Student: The target is an HTH hxlR-type domain-containing protein from Streptomycetaceae, and the binder is an antibody Fv. Here are the starting sequences.

Target: MEVISGKWKVLVLWALRDQARRFGDLRRQVPGVSEKVLIQQLRELEADGIVLRETYDEAPLRVEYSLTEDGLALELALRPLGAWGRGRLPVQASDAS

Starting design, HC then LC: VH: DVKLVESGGGLVKLGGSLKLSCAASGFDFRLSRLSWVRQTPEKRLELVAVILQQYDETYYPDTVKGRFTISRDNAQNTLYLQMSSLKSEDTALYYCARIVYIPGYGVWYWGQGTTLTVSS VL: DVVMTQTPLSLPVSLGDQASISCRSSQSLLDDYGDNKLHWYLQKPGQSPKLLIYKGSNRASGVPDRFSGSGSGTDFTLKISRVEAEDLGVYFCSQVLTPLVTFGGGTKLEIK

This is the structural model for those sequences.
């Protein structure tokens, strides 16, 4: 549970739930996060074995973020909590659930 | 514990087709990264297909791209490798393998392998 | 595809000798966190490959300290300080920077 100590980490897990994403796309899927904060959150999630950062041999090189097996399991475990929060907090309508 | 059992290997003529299967148990199959790795008679190792843990995105090396297809059946916990247009260099021992990412590296779990021999 | 070149392909030794195996990558395997995305495996006869060294220099659990890895970027070395009979087999280096993992050609360590 230490690995989900911030709202940004939960939103990153949600954004990666069903596909890998490049940094720019991921940032668009996490409204309000600064580039600097997102980079730090991703590094922490990688260090915790939740997010995987991979390089694809293209020109230019493509770097994508995805969930590990543990990250997918964690996201599935967190889904009921997210659904509960969205349903009870009208201000969360900006989260586009 | 983790168990991976390959089957479907055999003797196939040049240009032929064959489908390999891998029965899996002991882990959450649908959330796993899975692959086929072959070992030639010269003992060279080559990953020939990988299917990622999300939306079944797949990757192949140029040596087999267009000829090999990896897929999985999450209901039956079975991984497949469909091979076509087989060449003599495809002769190898084919392993089913699972990759689990721990912080900083991946841990591989290997099956025992099934042998494909391509003859003229 | 990232090409891994491994030398020598055959390494005959006497028990107790030091052994050294070289691995070169067609591109740098050093990531922006300072980690080398290179691993070493040993495949003993009749077995699947087993991890020895990860990230260029870190011994996997249960691996004796006579095994050491060094190098960075494109050039890597595996050393065995005193070869024992249980060390015989085929050694592989592998890059894990990309999802299309590639392997060196292997080094057969055998008794001369």
């Amino acid at each position: 549970m230490e690995v989900i100590s911030g709202k940004w980490k939960v939103l990153v897990l949600w954004a990666l739930r069903d596909q890998a994403r490049r940094f720019g796309d991921l940032r668009r899927q996490v409204p309000g996060v600064s580039e600097k904060v997102l980079i730090q959150q991703l590094r922490e999630l990688e260090a915790d074995g939740i997010v995987l950062r991979e390089t694809y041999d293209e020109a230019p090189l493509r770097v994508e973020y995805s969930l590990t097996e543990d990250g997918l399991a964690l996201e599935l475990a967190l889904r009921p909590l997210g659904a509960w929060g969205r349903g009870r907090l009208p201000v969360q309508a900006s989260d586009a659930s | 514990d983790v168990k991976l059992v390959e089957s479907g290997g055999g003797l196939v003529k040049l240009g032929g087709s064959l489908k390999l299967s891998c029965a899996a148990s002991g882990f959450d199959f649908r959330l796993s990264r899975l692959s086929w790795v072959r070992q030639t008679p010269e003992k060279r190792l080559e990953l020939v297909a990988v299917i990622l843990q999300q939306y079944d995105e797949t990757y192949y090396p140029d040596t087999v791209k267009g000829r090999f297809t990896i897929s999985r059946d999450n209901a039956q916990n079975t991984l497949y490798l469909q091979m076509s247009s087989l060449k003599s260099e495809d002769t190898a021992l084919y392993y089913c393998a699972r990759i689990v990412y721990i912080p900083g590296y991946g841990v591989w779990y290997w099956g025992q392998g099934t042998t494909l021999t391509v003859s003229s | 595809d990232v090409v891994m070149t491994q030398t020598p392909l055959s390494l005959p030794v006497s028990l107790g000798d030091q052994a050294s195996i070289s691995c070169r990558s067609s591109q740098s395997l050093l990531d922006d966190y300072g980690d080398n995305k290179l691993h070493w495996y040993l495949q003993k006869p009749g077995q699947s490959p087993k991890l020895l060294i990860y990230k260029g220099s870190n011994r996997a659990s249960g691996v004796p300290d006579r095994f050491s890895g060094s190098g960075s970027g494109t050039d890597f070395t595996l050393k065995i300080s005193r070869v024992e009979a249980e060390d015989l087999g085929v050694y592989f280096c592998s890059q894990v920077l990309t999802p299309l993992v590639t392997f060196g050609g292997g080094t057969k360590l055998e008794i001369k």

What does the site look like?

Tutor: Proteins of this family are typically DNA-binding transcription regulators. The binder covers a mixed surface. One part is greasy, with L72, A73 and L76 on a helix. Around it lie acidic residues such as E54, E64, E69 and D70, basic ones such as R43, R53 and R62, and the aromatic Y56. In the starting design, HC L31 sits on the greasy helix, HC R33 and HC R98 form salt bridges with the target's E54 and E69, and LC D32 pairs with the target's R53. Residues are numbered straight along each chain. Structures and binding changes alike are computed, by a model that scores predicted interfaces, and none is measured.

Student: The starting design is the first template, then. What does HC R33K, in CDR-H1, do?

Tutor: It is a much poorer predicted binder, so the template keeps R33. There, R33 makes a salt bridge with the target's E54. With K33, the model finds no placement it trusts for the side chain. Lysine keeps the positive charge, so charge alone is apparently not enough; arginine's broader charged group may suit this spot better.

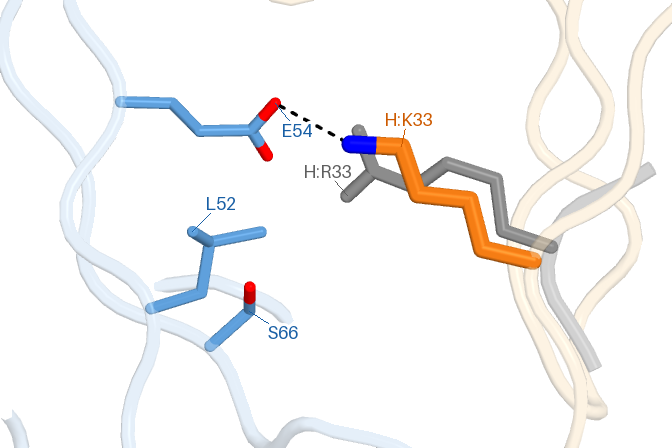
HC R33K, with the target's L52, E54 and S66; the old side chain is gray, the new one orange and the target's residues blue. These views use one predicted model apiece and draw its polar contacts as dashes; some don't hold up in repeat predictions, and the text doesn't count them.

Student: Next is LC P99E, in CDR-L3.

Tutor: This design is predicted to bind far more weakly, and P99 stays. The proline rests against the target's E54 and Y56, while the glutamate has no reliable predicted position. A likely reason is repulsion, since the replacement brings a negative charge towards the acidic E54.

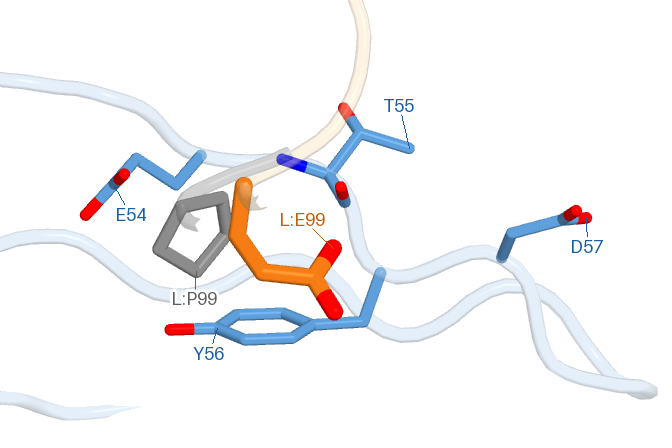
LC P99E beside the target's E54, T55, Y56 and D57.

Student: What about HC Y55A, in CDR-H2?

Tutor: Predicted binding hardly moves, and the template is unchanged. Y55 lies against the target's D18 and Q19, whereas A55 only grazes D18. A backbone H-bond from LC D1 to the target's D57 also disappears. Since so much contact goes at so little cost, the tyrosine probably contributes little here.

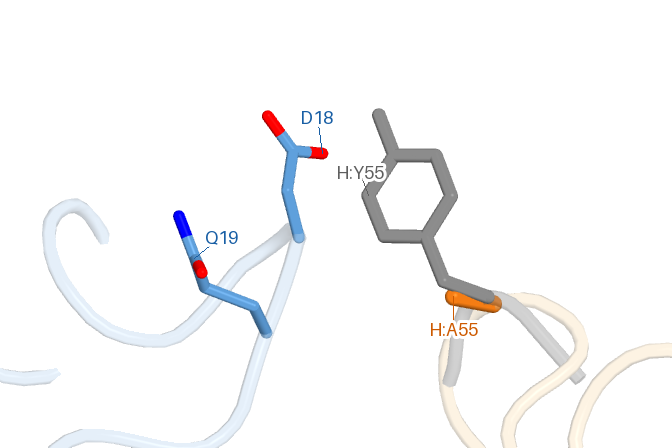
HC Y55A near the target's D18 and Q19.

Student: And HC Y101H, in CDR-H3?

Tutor: It is a better predicted binder, so H101 joins the template. The contacts don't say why: tyrosine and histidine both pack against the target's L52 and T68. Histidine is smaller and still aromatic, so it can fill a similar role, but the source of the gain stays open.

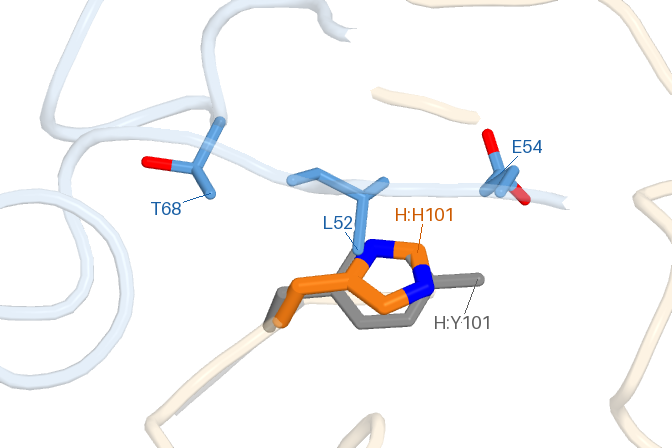
HC Y101H with the target's L52, E54 and T68.

Student: With H101 in place, LC P99Y returns to CDR-L3.

Tutor: The model expects weaker binding, and P99 remains. Proline touches both E54 and Y56 of the target; Y99 keeps only Y56. The larger ring perhaps fits less well in a place that the compact proline fills.

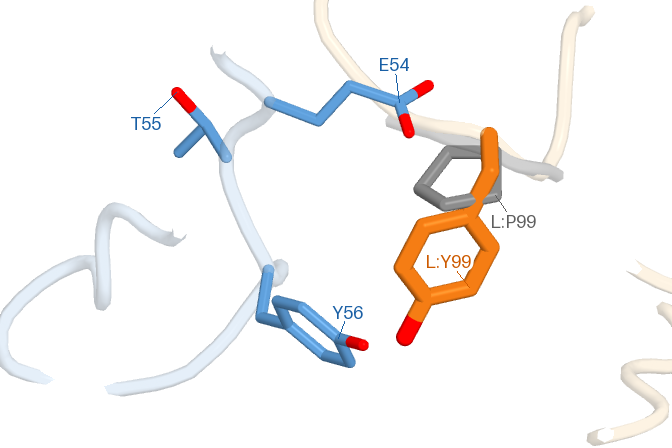
LC P99Y facing the target's E54, T55 and Y56.

Student: HC Y55W swaps one large aromatic for another in CDR-H2.

Tutor: There is no real change in predicted binding, so Y55 stays. The tryptophan still packs on the target's D18 but no longer on Q19. Alanine made little difference here either, which suggests that side-chain size matters little at this position.

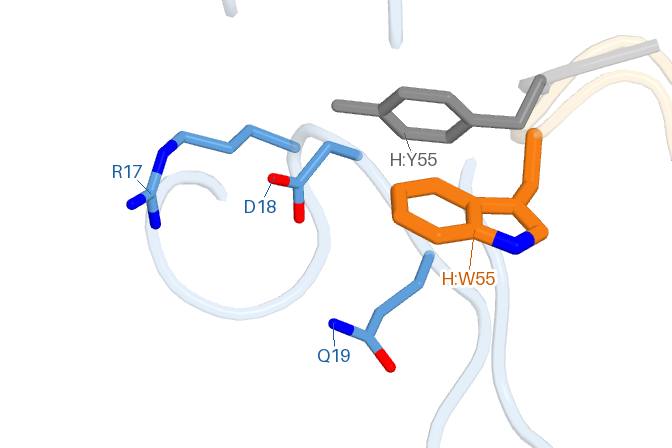
HC Y55W with the target's R17, D18 and Q19.

Student: Now HC R33G, which removes the side chain in CDR-H1 altogether.

Tutor: Predicted binding drops sharply, and the template holds on to R33. Glycine has nothing with which to form the salt bridge to the target's E54, and the model has no dependable pose for it. Losing that charge pair is the likeliest reason.

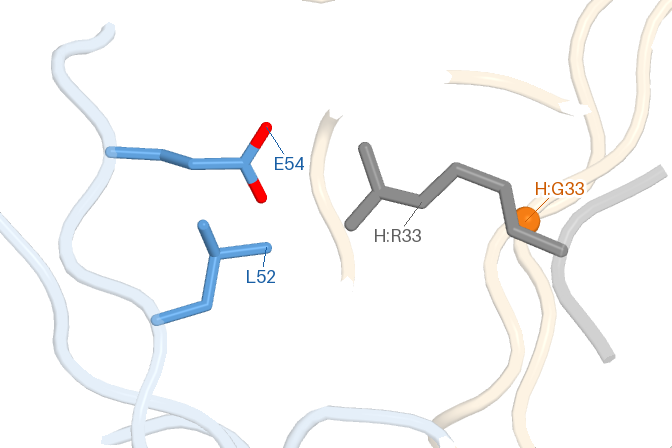
HC R33G laid onto the earlier design's pose, with the target's L52 and E54.

Student: The next design carries two light-chain replacements, Y33F/P99V, in CDR-L1 and CDR-L3.

Tutor: Together they give a poorer predicted binder, and neither is kept. In the template, Y33 packs on the target's R43, E46 and R53 and H-bonds to E46. F33 lacks the hydroxyl, so that H-bond goes, along with the contact to R53. V99 still packs on E54 and Y56 and adds a backbone H-bond with T55. Elsewhere LC K37 gains a salt bridge with E46, yet the total is worse. The lost H-bond may be to blame, but the pair can't be separated.

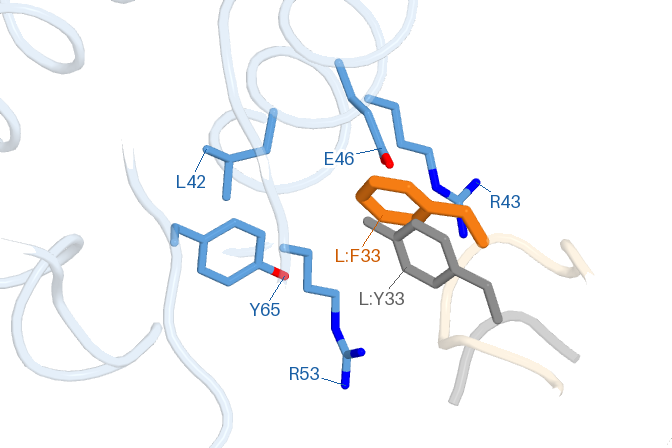
LC Y33F among the target's L42, R43, E46, R53 and Y65.

Student: Another pair: HC Y55G in CDR-H2 with LC K37M in CDR-L1.

Tutor: This design is predicted to bind much more weakly, and both replacements are dropped. Y55 packs on the target's D18 and Q19, while K37 only brushes R53. Neither G55 nor M37 gets a trustworthy position. These modest contacts don't account for so large a loss, and nothing here shows which replacement causes it.

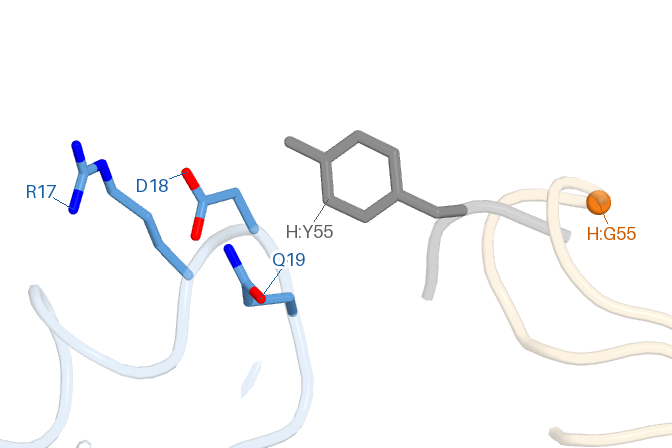
HC Y55G laid onto the earlier design's pose, near the target's R17, D18 and Q19.

Student: What happens with HC L31H, in CDR-H1?

Tutor: It is a poorer predicted binder, so L31 stays. Leucine packs on the target's L72, A73 and L76; histidine reaches only L72. HC P103 picks up a contact with D48, but that doesn't make up for it. The more polar histidine is probably a weaker match for this greasy patch.

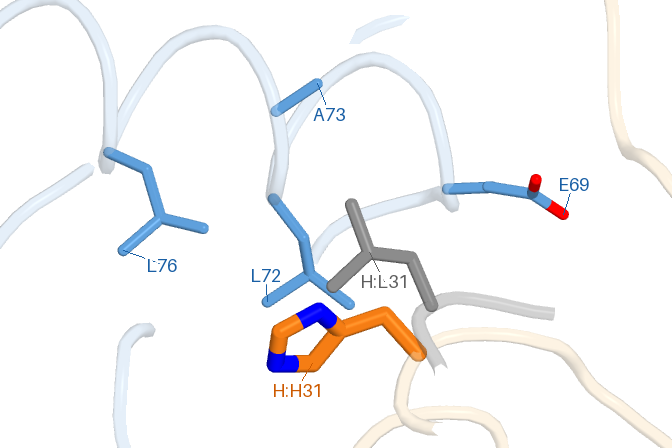
HC L31H beside the target's E69, L72, A73 and L76.

Student: HC R33N puts a neutral polar residue in CDR-H1.

Tutor: The model predicts a severe loss of binding, and R33 is retained. Asparagine is shorter and uncharged, so it can't replace the salt bridge to the target's E54, and its own pose is uncertain. The missing charge again seems a fair explanation.

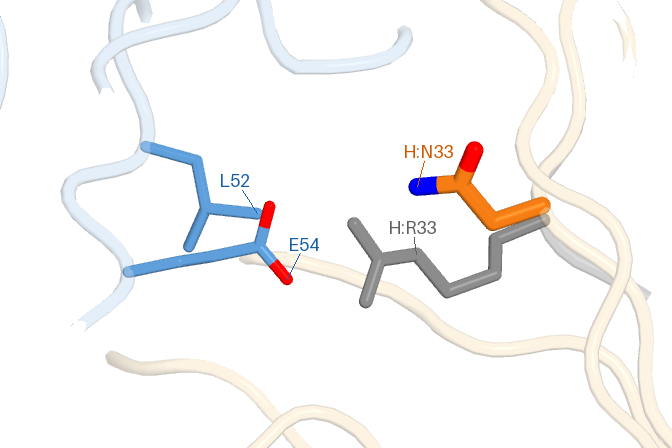
HC R33N with the target's L52 and E54.

Student: LC Q27K adds a positive charge in CDR-L1.

Tutor: Predicted binding stays about level, so the template keeps Q27. Glutamine barely meets the target's D57, while K27 forms a salt bridge with it. The new charge pair probably brings little net benefit, as can happen when charges give up water to meet.

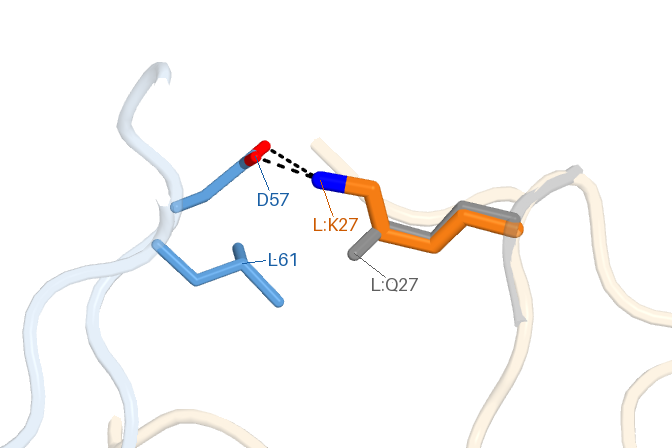
LC Q27K near the target's D57 and L61.

Student: On to HC V100N, in CDR-H3.

Tutor: It is a far poorer predicted binder, and V100 stays. Valine only skims the target's E69, and N100 has no settled pose. So slight a contact doesn't explain a fall of this size, and the reason remains unclear.

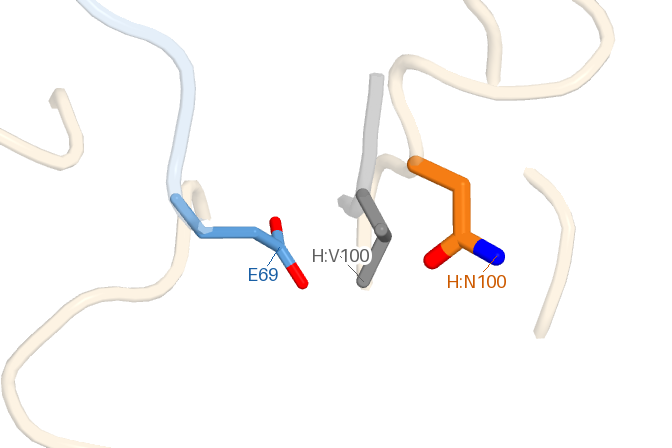
HC V100N with the target's E69.

Student: And at the same position, HC V100Y?

Tutor: This one is predicted to bind more tightly, so Y100 enters the template beside H101. Where valine barely touched E69, Y100 packs on the target's E69 and D70 and H-bonds to D70. LC T98 also gains a contact with T55. Tyrosine's size and its hydroxyl plausibly make the difference.

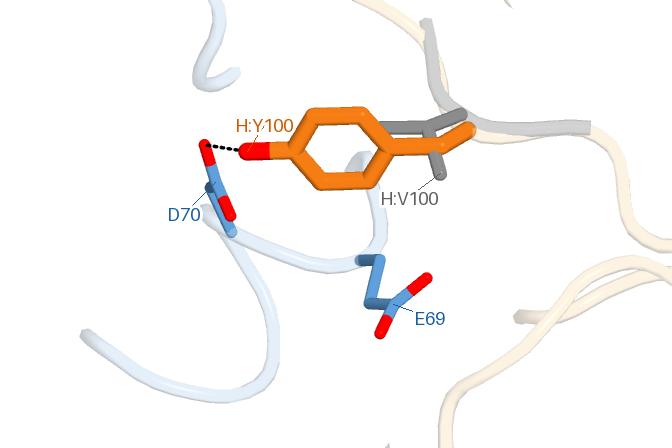
HC V100Y with the target's E69 and D70.

Student: With Y100 and H101 in the template, HC R33F places a large aromatic in CDR-H1.

Tutor: Predicted binding becomes much weaker, and the template is unchanged. Phenylalanine is bulky but uncharged, so it can't pair with the target's E54, and the model can't place it with confidence. Bulk is apparently no substitute for arginine's charge.

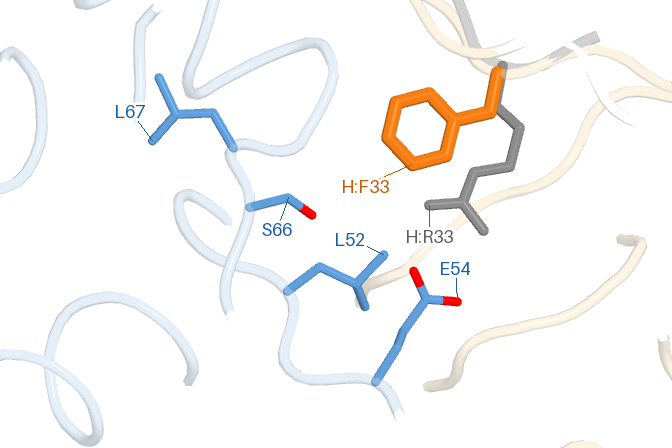
HC R33F laid onto the earlier design's pose, among the target's L52, E54, S66 and L67.

Student: Then come two replacements in CDR-H2, HC Y55D/E57R.

Tutor: The pair is a better predicted binder, and both replacements are carried forward. D55 barely touches the target's D18 and A20, less than Y55 did with D18 and Q19. E57 sat close to E64, negative against negative. R57 instead forms a salt bridge with E64 and both packs on and H-bonds to Y56, though it lies near the like-charged R62. LC T98 loses its contact with T55. The reversed charge at 57 is a reasonable source of the gain, but the two replacements aren't tested apart.

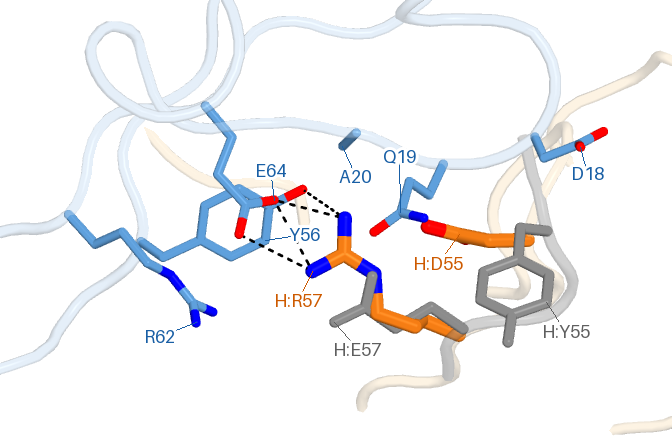
HC Y55D/E57R with the target's D18, Q19, A20, Y56, R62 and E64.

Student: Which design comes out best overall?

Tutor: That last one, with HC Y55D/E57R/V100Y/H101 in place of the starting residues at those positions and the light chain unchanged. It is a far better predicted binder than the starting design, with a confidently predicted interface.

Best design, HC then LC: VH: DVKLVESGGGLVKLGGSLKLSCAASGFDFRLSRLSWVRQTPEKRLELVAVILQQDDRTYYPDTVKGRFTISRDNAQNTLYLQMSSLKSEDTALYYCARIYHIPGYGVWYWGQGTTLTVSS VL: DVVMTQTPLSLPVSLGDQASISCRSSQSLLDDYGDNKLHWYLQKPGQSPKLLIYKGSNRASGVPDRFSGSGSGTDFTLKISRVEAEDLGVYFCSQVLTPLVTFGGGTKLEIK

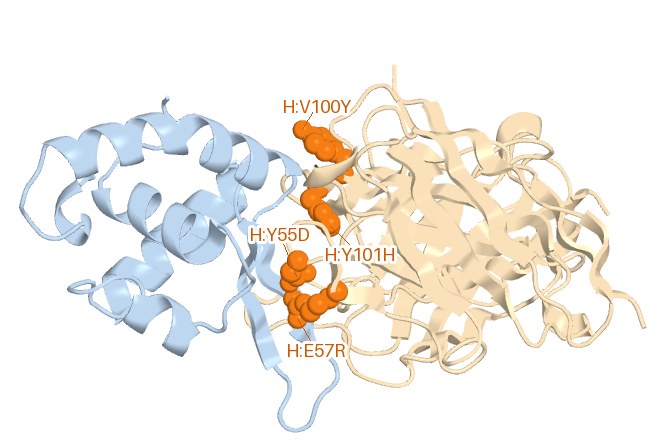
The whole complex, with the target pale blue, the binder pale orange and the side chains that differ from the starting design shown as orange spheres.

Student: So what does this target want from a binder?

Tutor: The predictions favor arginine at HC 33, facing the target's E54: lysine, glycine, asparagine and phenylalanine all cost a great deal. They favor a greasy side chain at HC 31, where leucine covers L72, A73 and L76 and histidine does worse. At HC 100, a tyrosine that reaches E69 and D70 looks best, and asparagine is one to avoid. Histidine beats tyrosine at HC 101, for reasons the contacts don't show.

At LC 99, keep the compact proline: glutamate is predicted to be very harmful and tyrosine harmful, while valine was tried only alongside Y33F. That pairing also leaves the value of the LC Y33 hydroxyl likely but unproven.

HC 55 tolerates alanine and tryptophan; glycine and aspartate were tried only in pairs. At HC 57, a positive charge facing E64 looks promising, with the same caution. More broadly, match charges to the acidic residues, keep negative ones away from E54, and don't expect every added salt bridge to help, as LC Q27K shows.